Scientist: The target is a DksA C4-type domain-containing protein from Pseudomonadota: MPDIATIGAALSSIKTATDIAKFLRASDLDFEKAELKLKMADLIVALADAKIELVDVQELLVEKDKQLAELNEAFESKDELIRFRDAYYKLDESGEAIGVPFCLRCWENDHKKRQLVNDPQARAGRICTSCKHKYEGRLTSEIFPNPK

The starting design is a 64-residue minibinder: SIEELIRKLREVLKIILEIMKIGGIKNPELVKLFKELAEILKKLDPENKEEIEEMIEEAEEIAQ

The predicted pose of the binder on its target:
């Protein structure tokens, strides 16, 4: 809502300035005439108003671009993986978990991707070789793509 | 919309530049505002920045 009002104010001021400028363009441009001097002053006021409103539009656009860049960087650092059961996974094209399991602990605590491996000391377990935490295999299974 | 704003700002700046060229206008406050508005337009419409820079140079030449 503020963005629409901010742009609308600038458009109104520019329209006013344009109408005055068109009047002056259609005149004989004899600025010794009092009427044309007054119109020039009116143009200057309208342009000054437009400048103030356009500065506001520019600041709003810069701030929105900054916010979008910060959000995108945060998503890239936080949301490269999705949790499913006891592990994290990459996303497929539809946004579902797919592929090899990553360590839940390393991702949530440190935002680090550490692939889980089969635990050599547990028949159906997985382990993170970095933090050494152990997981149940059935809750940390590799997720394969669906066949056609 | 921002695209309409850019179009109308460019239109008014072109009209003002034409007035300055034909009328020989050296009003320093008008020239200052023209240049300030053109700098804003350049940031809003970077695809046409070269054209806008030419408009600024023309205004500076008129004002000497």

Where do they meet?

Colleague: Everything said here about structure and binding comes from computed predictions, not measurements. Two binder helices lie against a mostly helical site. The first covers target residues including L11, I14, A21 and R25, and the second runs along the target's M40, I44, L47, K51 and L54. The surface is largely hydrophobic, with several positive side chains.

Scientist: What does L9N, in the binder's first helix, do?

Colleague: It ranks far higher and becomes the best design so far. Leucine touches the target's I14 and L54, while asparagine keeps only I14. A smaller, polar residue may let the helices settle together better, though the contacts alone don't explain so large a gain.

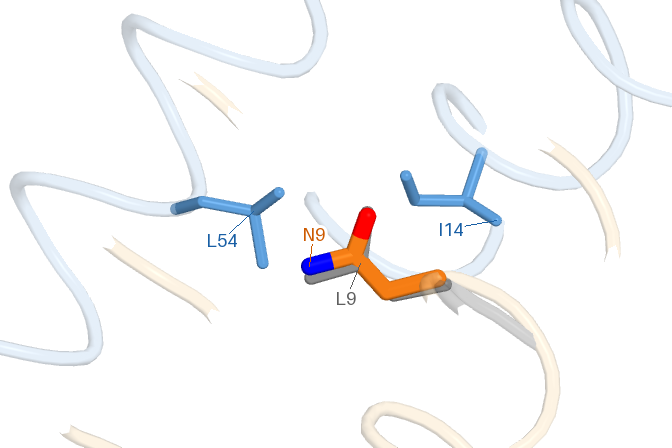
L9N beside target I14 and L54, with the old side chain gray, the new one orange and target residues blue. Dashes in these pictures mark polar contacts in a single prediction; only those that persist from model to model count as bonds in the text.

Scientist: Building on that, what about E11Y in the same helix?

Colleague: The ranking hardly moves, so the change isn't kept. Glutamate's salt bridge to target K22 gives way to tyrosine against target A46, while binder K8 and E18 gain bridges to target D49 and K39. These exchanges may cancel out.

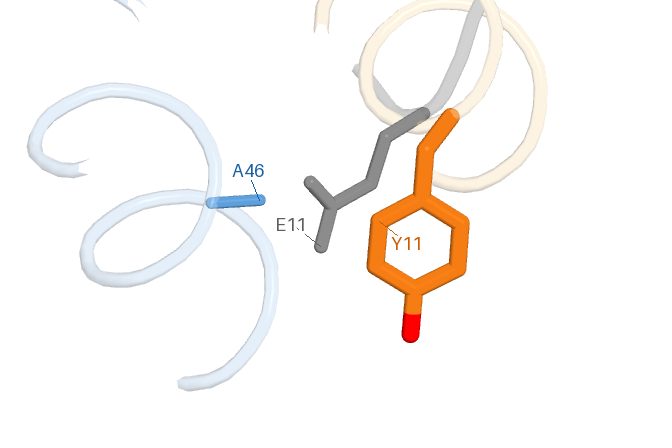
E11Y near target A46, with the old binder laid onto the new pose.

Scientist: And L5F, near the start of that helix?

Colleague: It is predicted to bind far worse. Leucine nestles among the target's A10, L11, L54 and V57. With phenylalanine the binder shifts, and the ring meets target L24, L29, L36 and K37 instead. The original pocket probably suits leucine's shape better than a rigid ring.

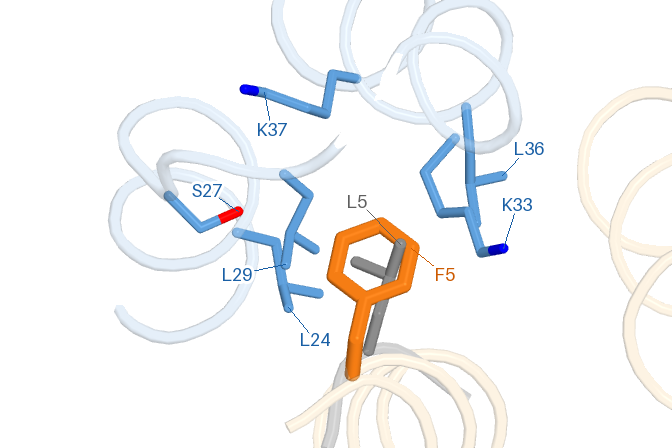
L5F in the new pose, with target L24, L29, L36 and K37.

Scientist: How does L30Q fare, in the second helix?

Colleague: It ranks much lower. Leucine rests on target M40, whereas glutamine lies against target F23, as does binder E29. A polar amide may be a poor partner for that greasy methionine.

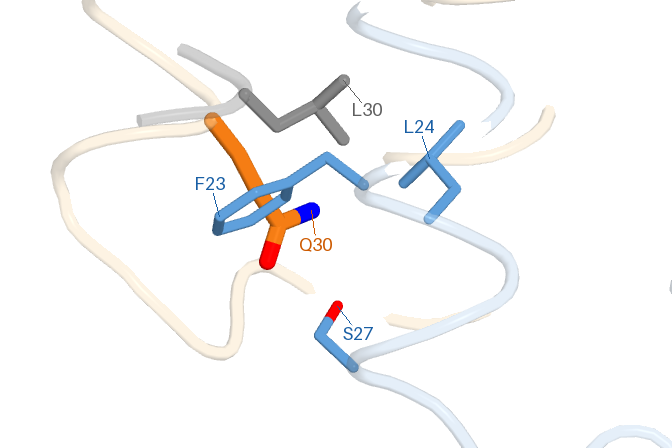
L30Q in the new pose, with target F23, L24 and S27.

Scientist: Suppose L5M, I25L, L33Y and L37Y come together.

Colleague: That variant is less likely to bind, by the model. Methionine keeps target L54 and V57 but loses A10 and L11, and the new loop leucine reaches target L29. The pose shifts, with both second-helix tyrosines away from target L47, which the leucines cover, and along target S13 to I20. Their bulk may contribute, but no change is isolated.

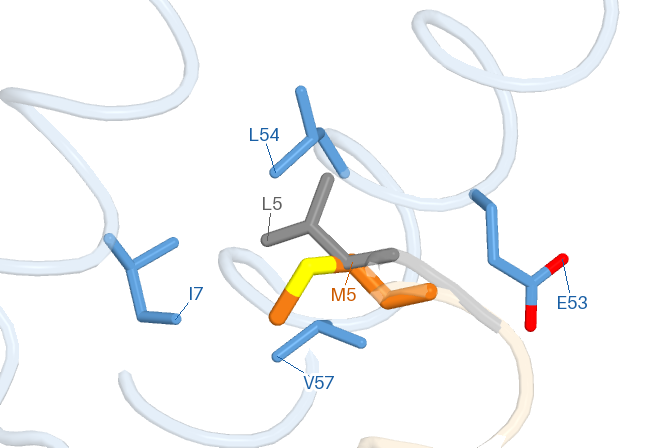
L5M in the new pose, with target I7, E53, L54 and V57.

Scientist: What about L5Y, N27Y, L33V and L37V?

Colleague: Predicted binding is far worse. The binder moves, and none of the new residues holds a steady contact. Its loop residue N27 only grazes target I44 beforehand, so losing the leucines' packing seems the likelier cause.

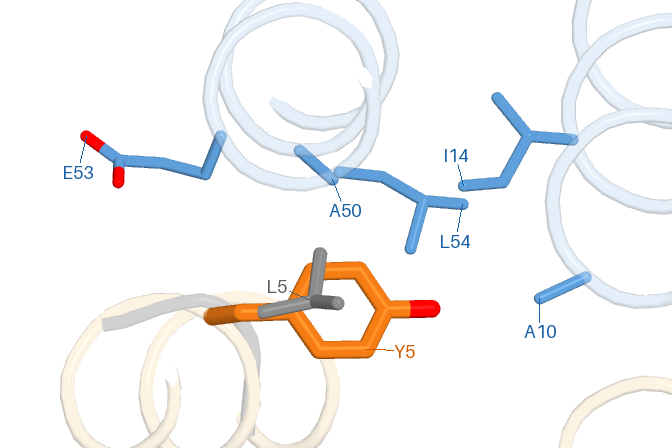
L5Y in the new pose, with target A10, I14 and L54.

Scientist: And L5E, G23L, L37K and I40M?

Colleague: This ranks far lower, and the model cannot place the binder with confidence. Before the changes, binder G23 brushes target L29, and binder I40 sits on target L54 and V55. Plausibly, glutamate is costly to bury in position 5's hydrophobic pocket, and lysine at 37 is repelled by target K51.

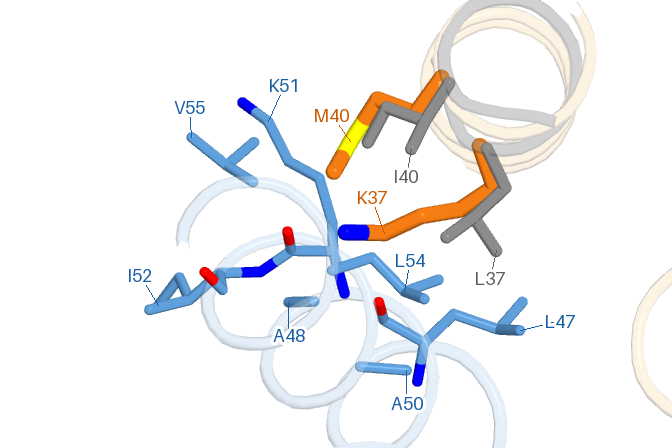
L37K and I40M laid onto the earlier pose, with target L47, K51, L54 and V55.

Scientist: What does L33Y do alone?

Colleague: It ranks about level with the best design so far and isn't adopted. Leucine covers the target's I44, L47 and A48, while tyrosine finds the target's I20 and F23. One hydrophobic patch may substitute for the other.

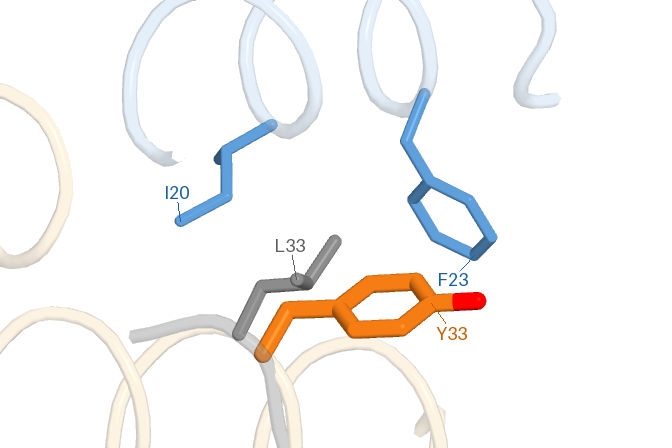
L33Y in the new pose, with target I20 and F23.

Scientist: Consider E4H, L5Q, L33D and L44R.

Colleague: The model makes binding much less likely and finds no reliable arrangement. In the best design so far, binder E4 touches target L11 and binder L44 touches target Q58. The leucines at 5 and 33 face hydrophobic surfaces, where glutamine and aspartate would presumably shed water with little in return.

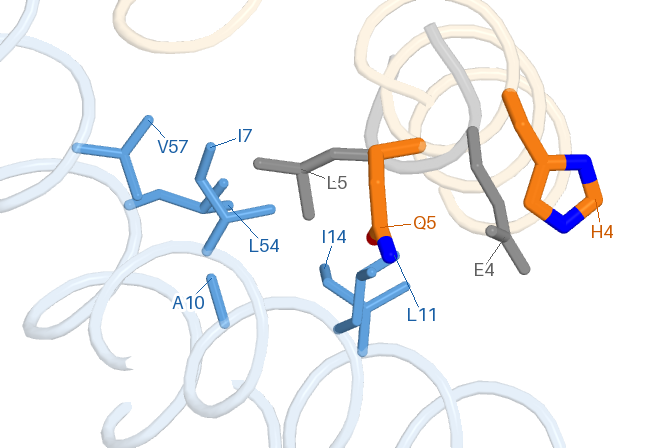
L5Q and E4H laid onto the earlier pose, with target A10, L11, L54 and V57.

Scientist: How about S1A, V12R, E36R and L44A?

Colleague: They rank far lower together. Binder V12 fits against target A17 and T18, but in the shifted pose its replacement bonds to the backbone of target A46 and pairs with target E53. Position 36 trades its salt bridge with target K51 for contact with target T16, and the alanines touch little. New polar bonds apparently don't repay what is lost, which includes some of binder L5's packing.

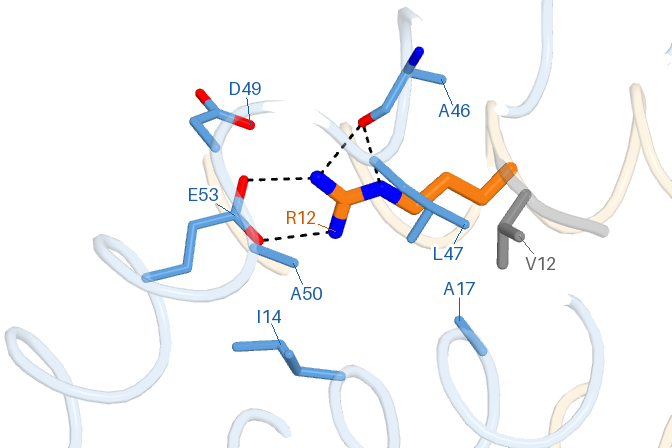
V12R in the new pose, with target A46, L47 and E53.

Scientist: What happens with I15V, E29L, L30F and L33F?

Colleague: The variant is predicted to bind much worse, with no trustworthy pose. Binder I15 lies on target A21, K22 and R25, and the other three original residues cover the target from M40 to A48. Added hydrophobic bulk may not fit there, though the trimming at 15 could also matter.

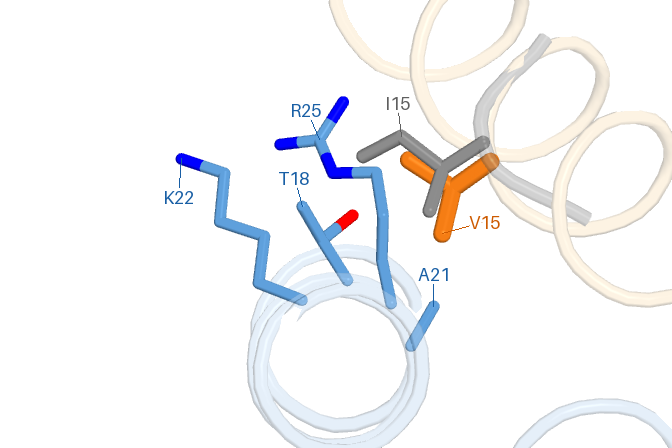
I15V laid onto the earlier pose, with target T18, A21, K22 and R25.

Scientist: And K43G, in the second helix?

Colleague: It ranks far lower, and the binder's placement becomes uncertain. The lysine only skims target Q58, so lost contact explains little. Glycine's flexible backbone may destabilize the helix.

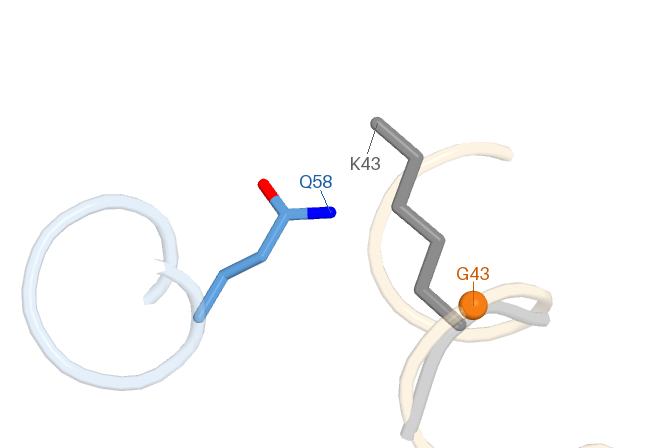
K43G beside target Q58.

Scientist: What of E18K, N27H, E36I and L37V?

Colleague: Binding is far less likely, by the model. The glutamates' salt bridges to target R25 and K51 vanish, and the binder shifts, leaving its new lysine near the like charge of target K39. Histidine meets target L29, isoleucine meets target S13, and valine hardly reaches target A17. Lost charge pairing is one possible cause.

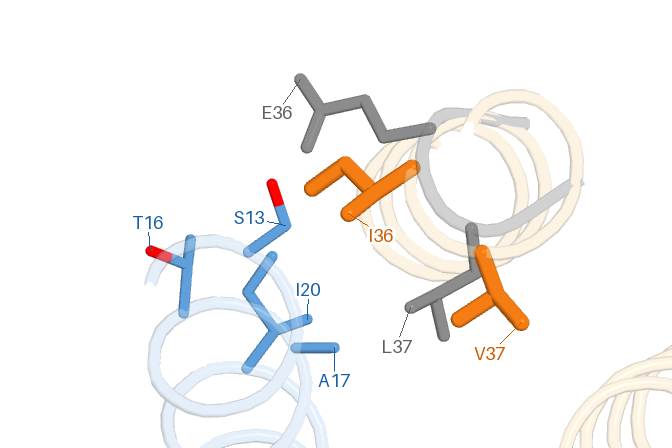
L37V and E36I in the new pose, with target S13, T16, A17 and I20.

Scientist: Take L5Q, I15V, L30R and L44Y.

Colleague: That set ranks much lower and yields no dependable pose. The original residues touch spots across the site, including the target's L11, A21, M40 and Q58. Polar side chains at 5 and 30 probably undermine hydrophobic packing, but the effects can't be separated.

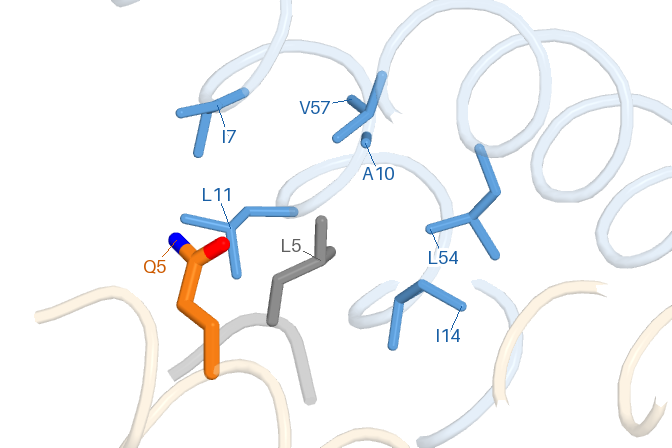
L5Q laid onto the earlier pose, with target A10, L11, L54 and V57.

Scientist: What does I15Q do?

Colleague: It is predicted to bind worse. Isoleucine rests against target A21, K22 and R25, whereas glutamine hydrogen-bonds to target K51 in a different pose. Lysine and arginine have long hydrocarbon stems, which may explain why a hydrophobic residue suits this charged patch.

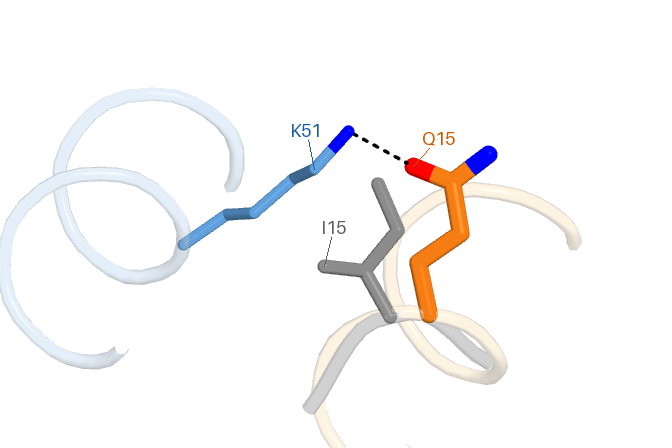
I15Q in the new pose, with target K51.

Scientist: And I25F, in the loop between the helices?

Colleague: Predicted binding is essentially unchanged, and isoleucine stays. Neither it, in the best design so far, nor phenylalanine touches the target consistently, so there seems little to gain or lose.

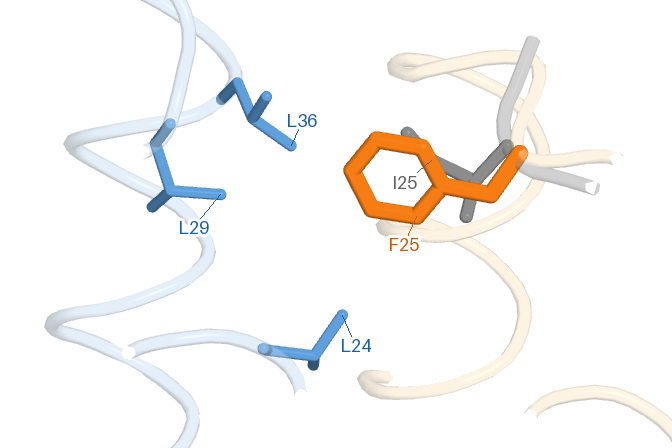
I25F in the new pose, with target L24, L29 and L36.

Scientist: How does L37V do by itself?

Colleague: It ranks far lower. Leucine lies against target L47 and K51, while valine ends up at target T16. Valine branches close to the backbone and is less comfortable in a helix, which may disturb the fit.

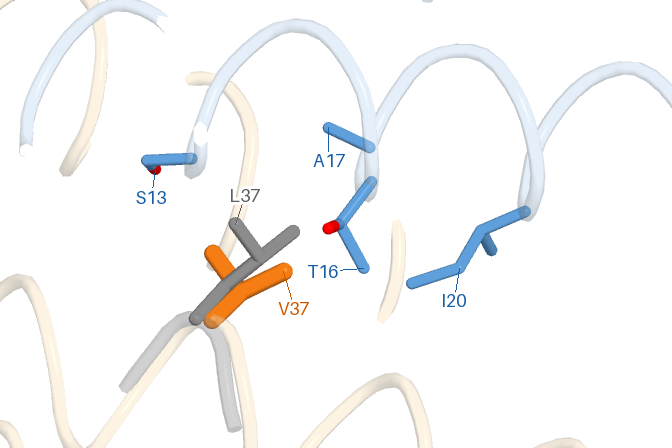
L37V in the new pose, with target S13, T16, A17 and I20.

Scientist: What about I6K, K8E, L37N and L44I?

Colleague: This variant is predicted to bind better and becomes the best design so far. Where lysine at 8 touches target I14, glutamate also reaches target L11 and K15 and hydrogen-bonds to target T18. Binder E4 gains a salt bridge to that K15, so an acidic neighbor may suit it. Isoleucine at 44 keeps target Q58 and adds target L54, V57 and L61. Asparagine at 37 makes only glancing contacts in place of leucine's packing, and position 6 has no steady contact either way. No single change can take the credit.

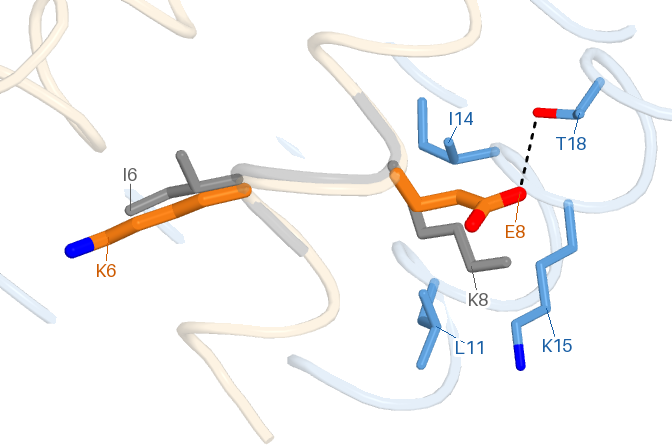
K8E and I6K, with target L11, I14, K15 and T18.

Scientist: From that design, what do V12I, I15V, I16V and N37M do?

Colleague: The result ranks far lower. Position 12 keeps target A17 but swaps target T18 for L47. Valine at 15 loses isoleucine's contacts, valine at 16 retains only a faint touch on target L43, and methionine finds no steady partner. Binder E8 also loses its hydrogen bond. Even conservative changes, combined, seem able to loosen the fit.

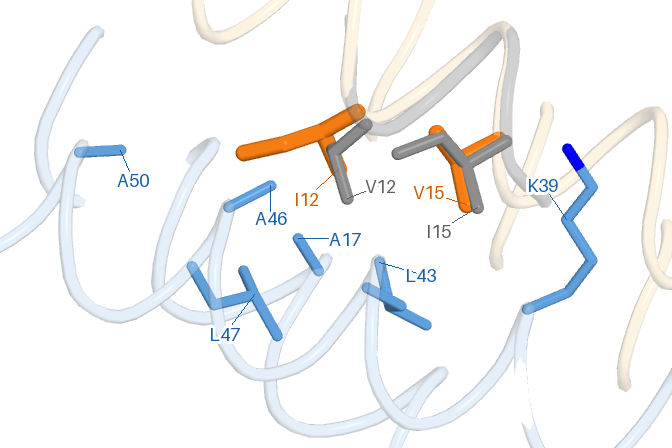
V12I and I15V in the new pose, with target A17, L43 and L47.

Scientist: Which design is best overall?

Colleague: The one carrying L9N plus I6K, K8E, L37N and L44I. It ranks far above the start, with a confidently predicted interface: SIEELKRENREVLKIILEIMKIGGIKNPELVKLFKENAEILKKIDPENKEEIEEMIEEAEEIAQ

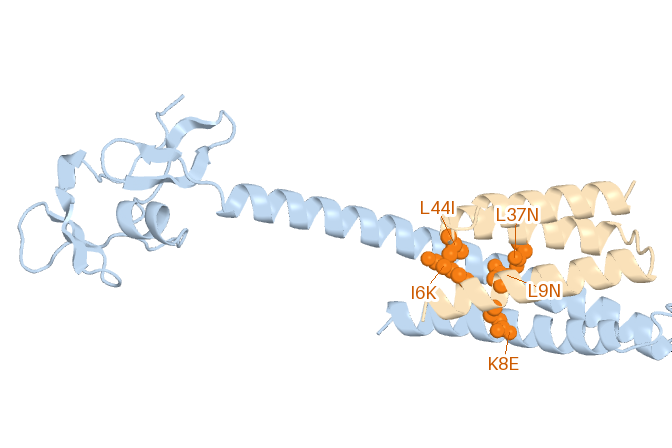
The final complex, with the target pale blue, the binder pale orange and side chains that differ from the start as orange spheres.

Scientist: So what does this target want from a binder?

Colleague: The predictions favor two helices with closely fitted aliphatic side chains. On the first, binder L5 fills the pocket of target A10, L11, L54 and V57, while binder V12, I15 and I19 follow the target from A17 to R25. On the second, binder L30 and L33 cover target M40 to A48, and binder I40 and I44 continue from target K51 to L61.

Around that core, the favored design places acidic residues by the target's positive ones: binder E4 and E8 near target K15, binder E18 at target R25, and binder E36 at target K51. Some inner positions take polar residues too. Asparagine outranks leucine at 9 and is accepted at 37, at least alongside its accompanying changes. Positions 11, 25 and 33 each tolerate an aromatic ring without benefit.

The predictions disfavor phenylalanine at 5, glutamine at 15 or 30, valine at 37 and glycine at 43. Less certainly, since the evidence comes from combined changes, they also argue against putting charges into the hydrophobic core or giving up the glutamates at 18 and 36.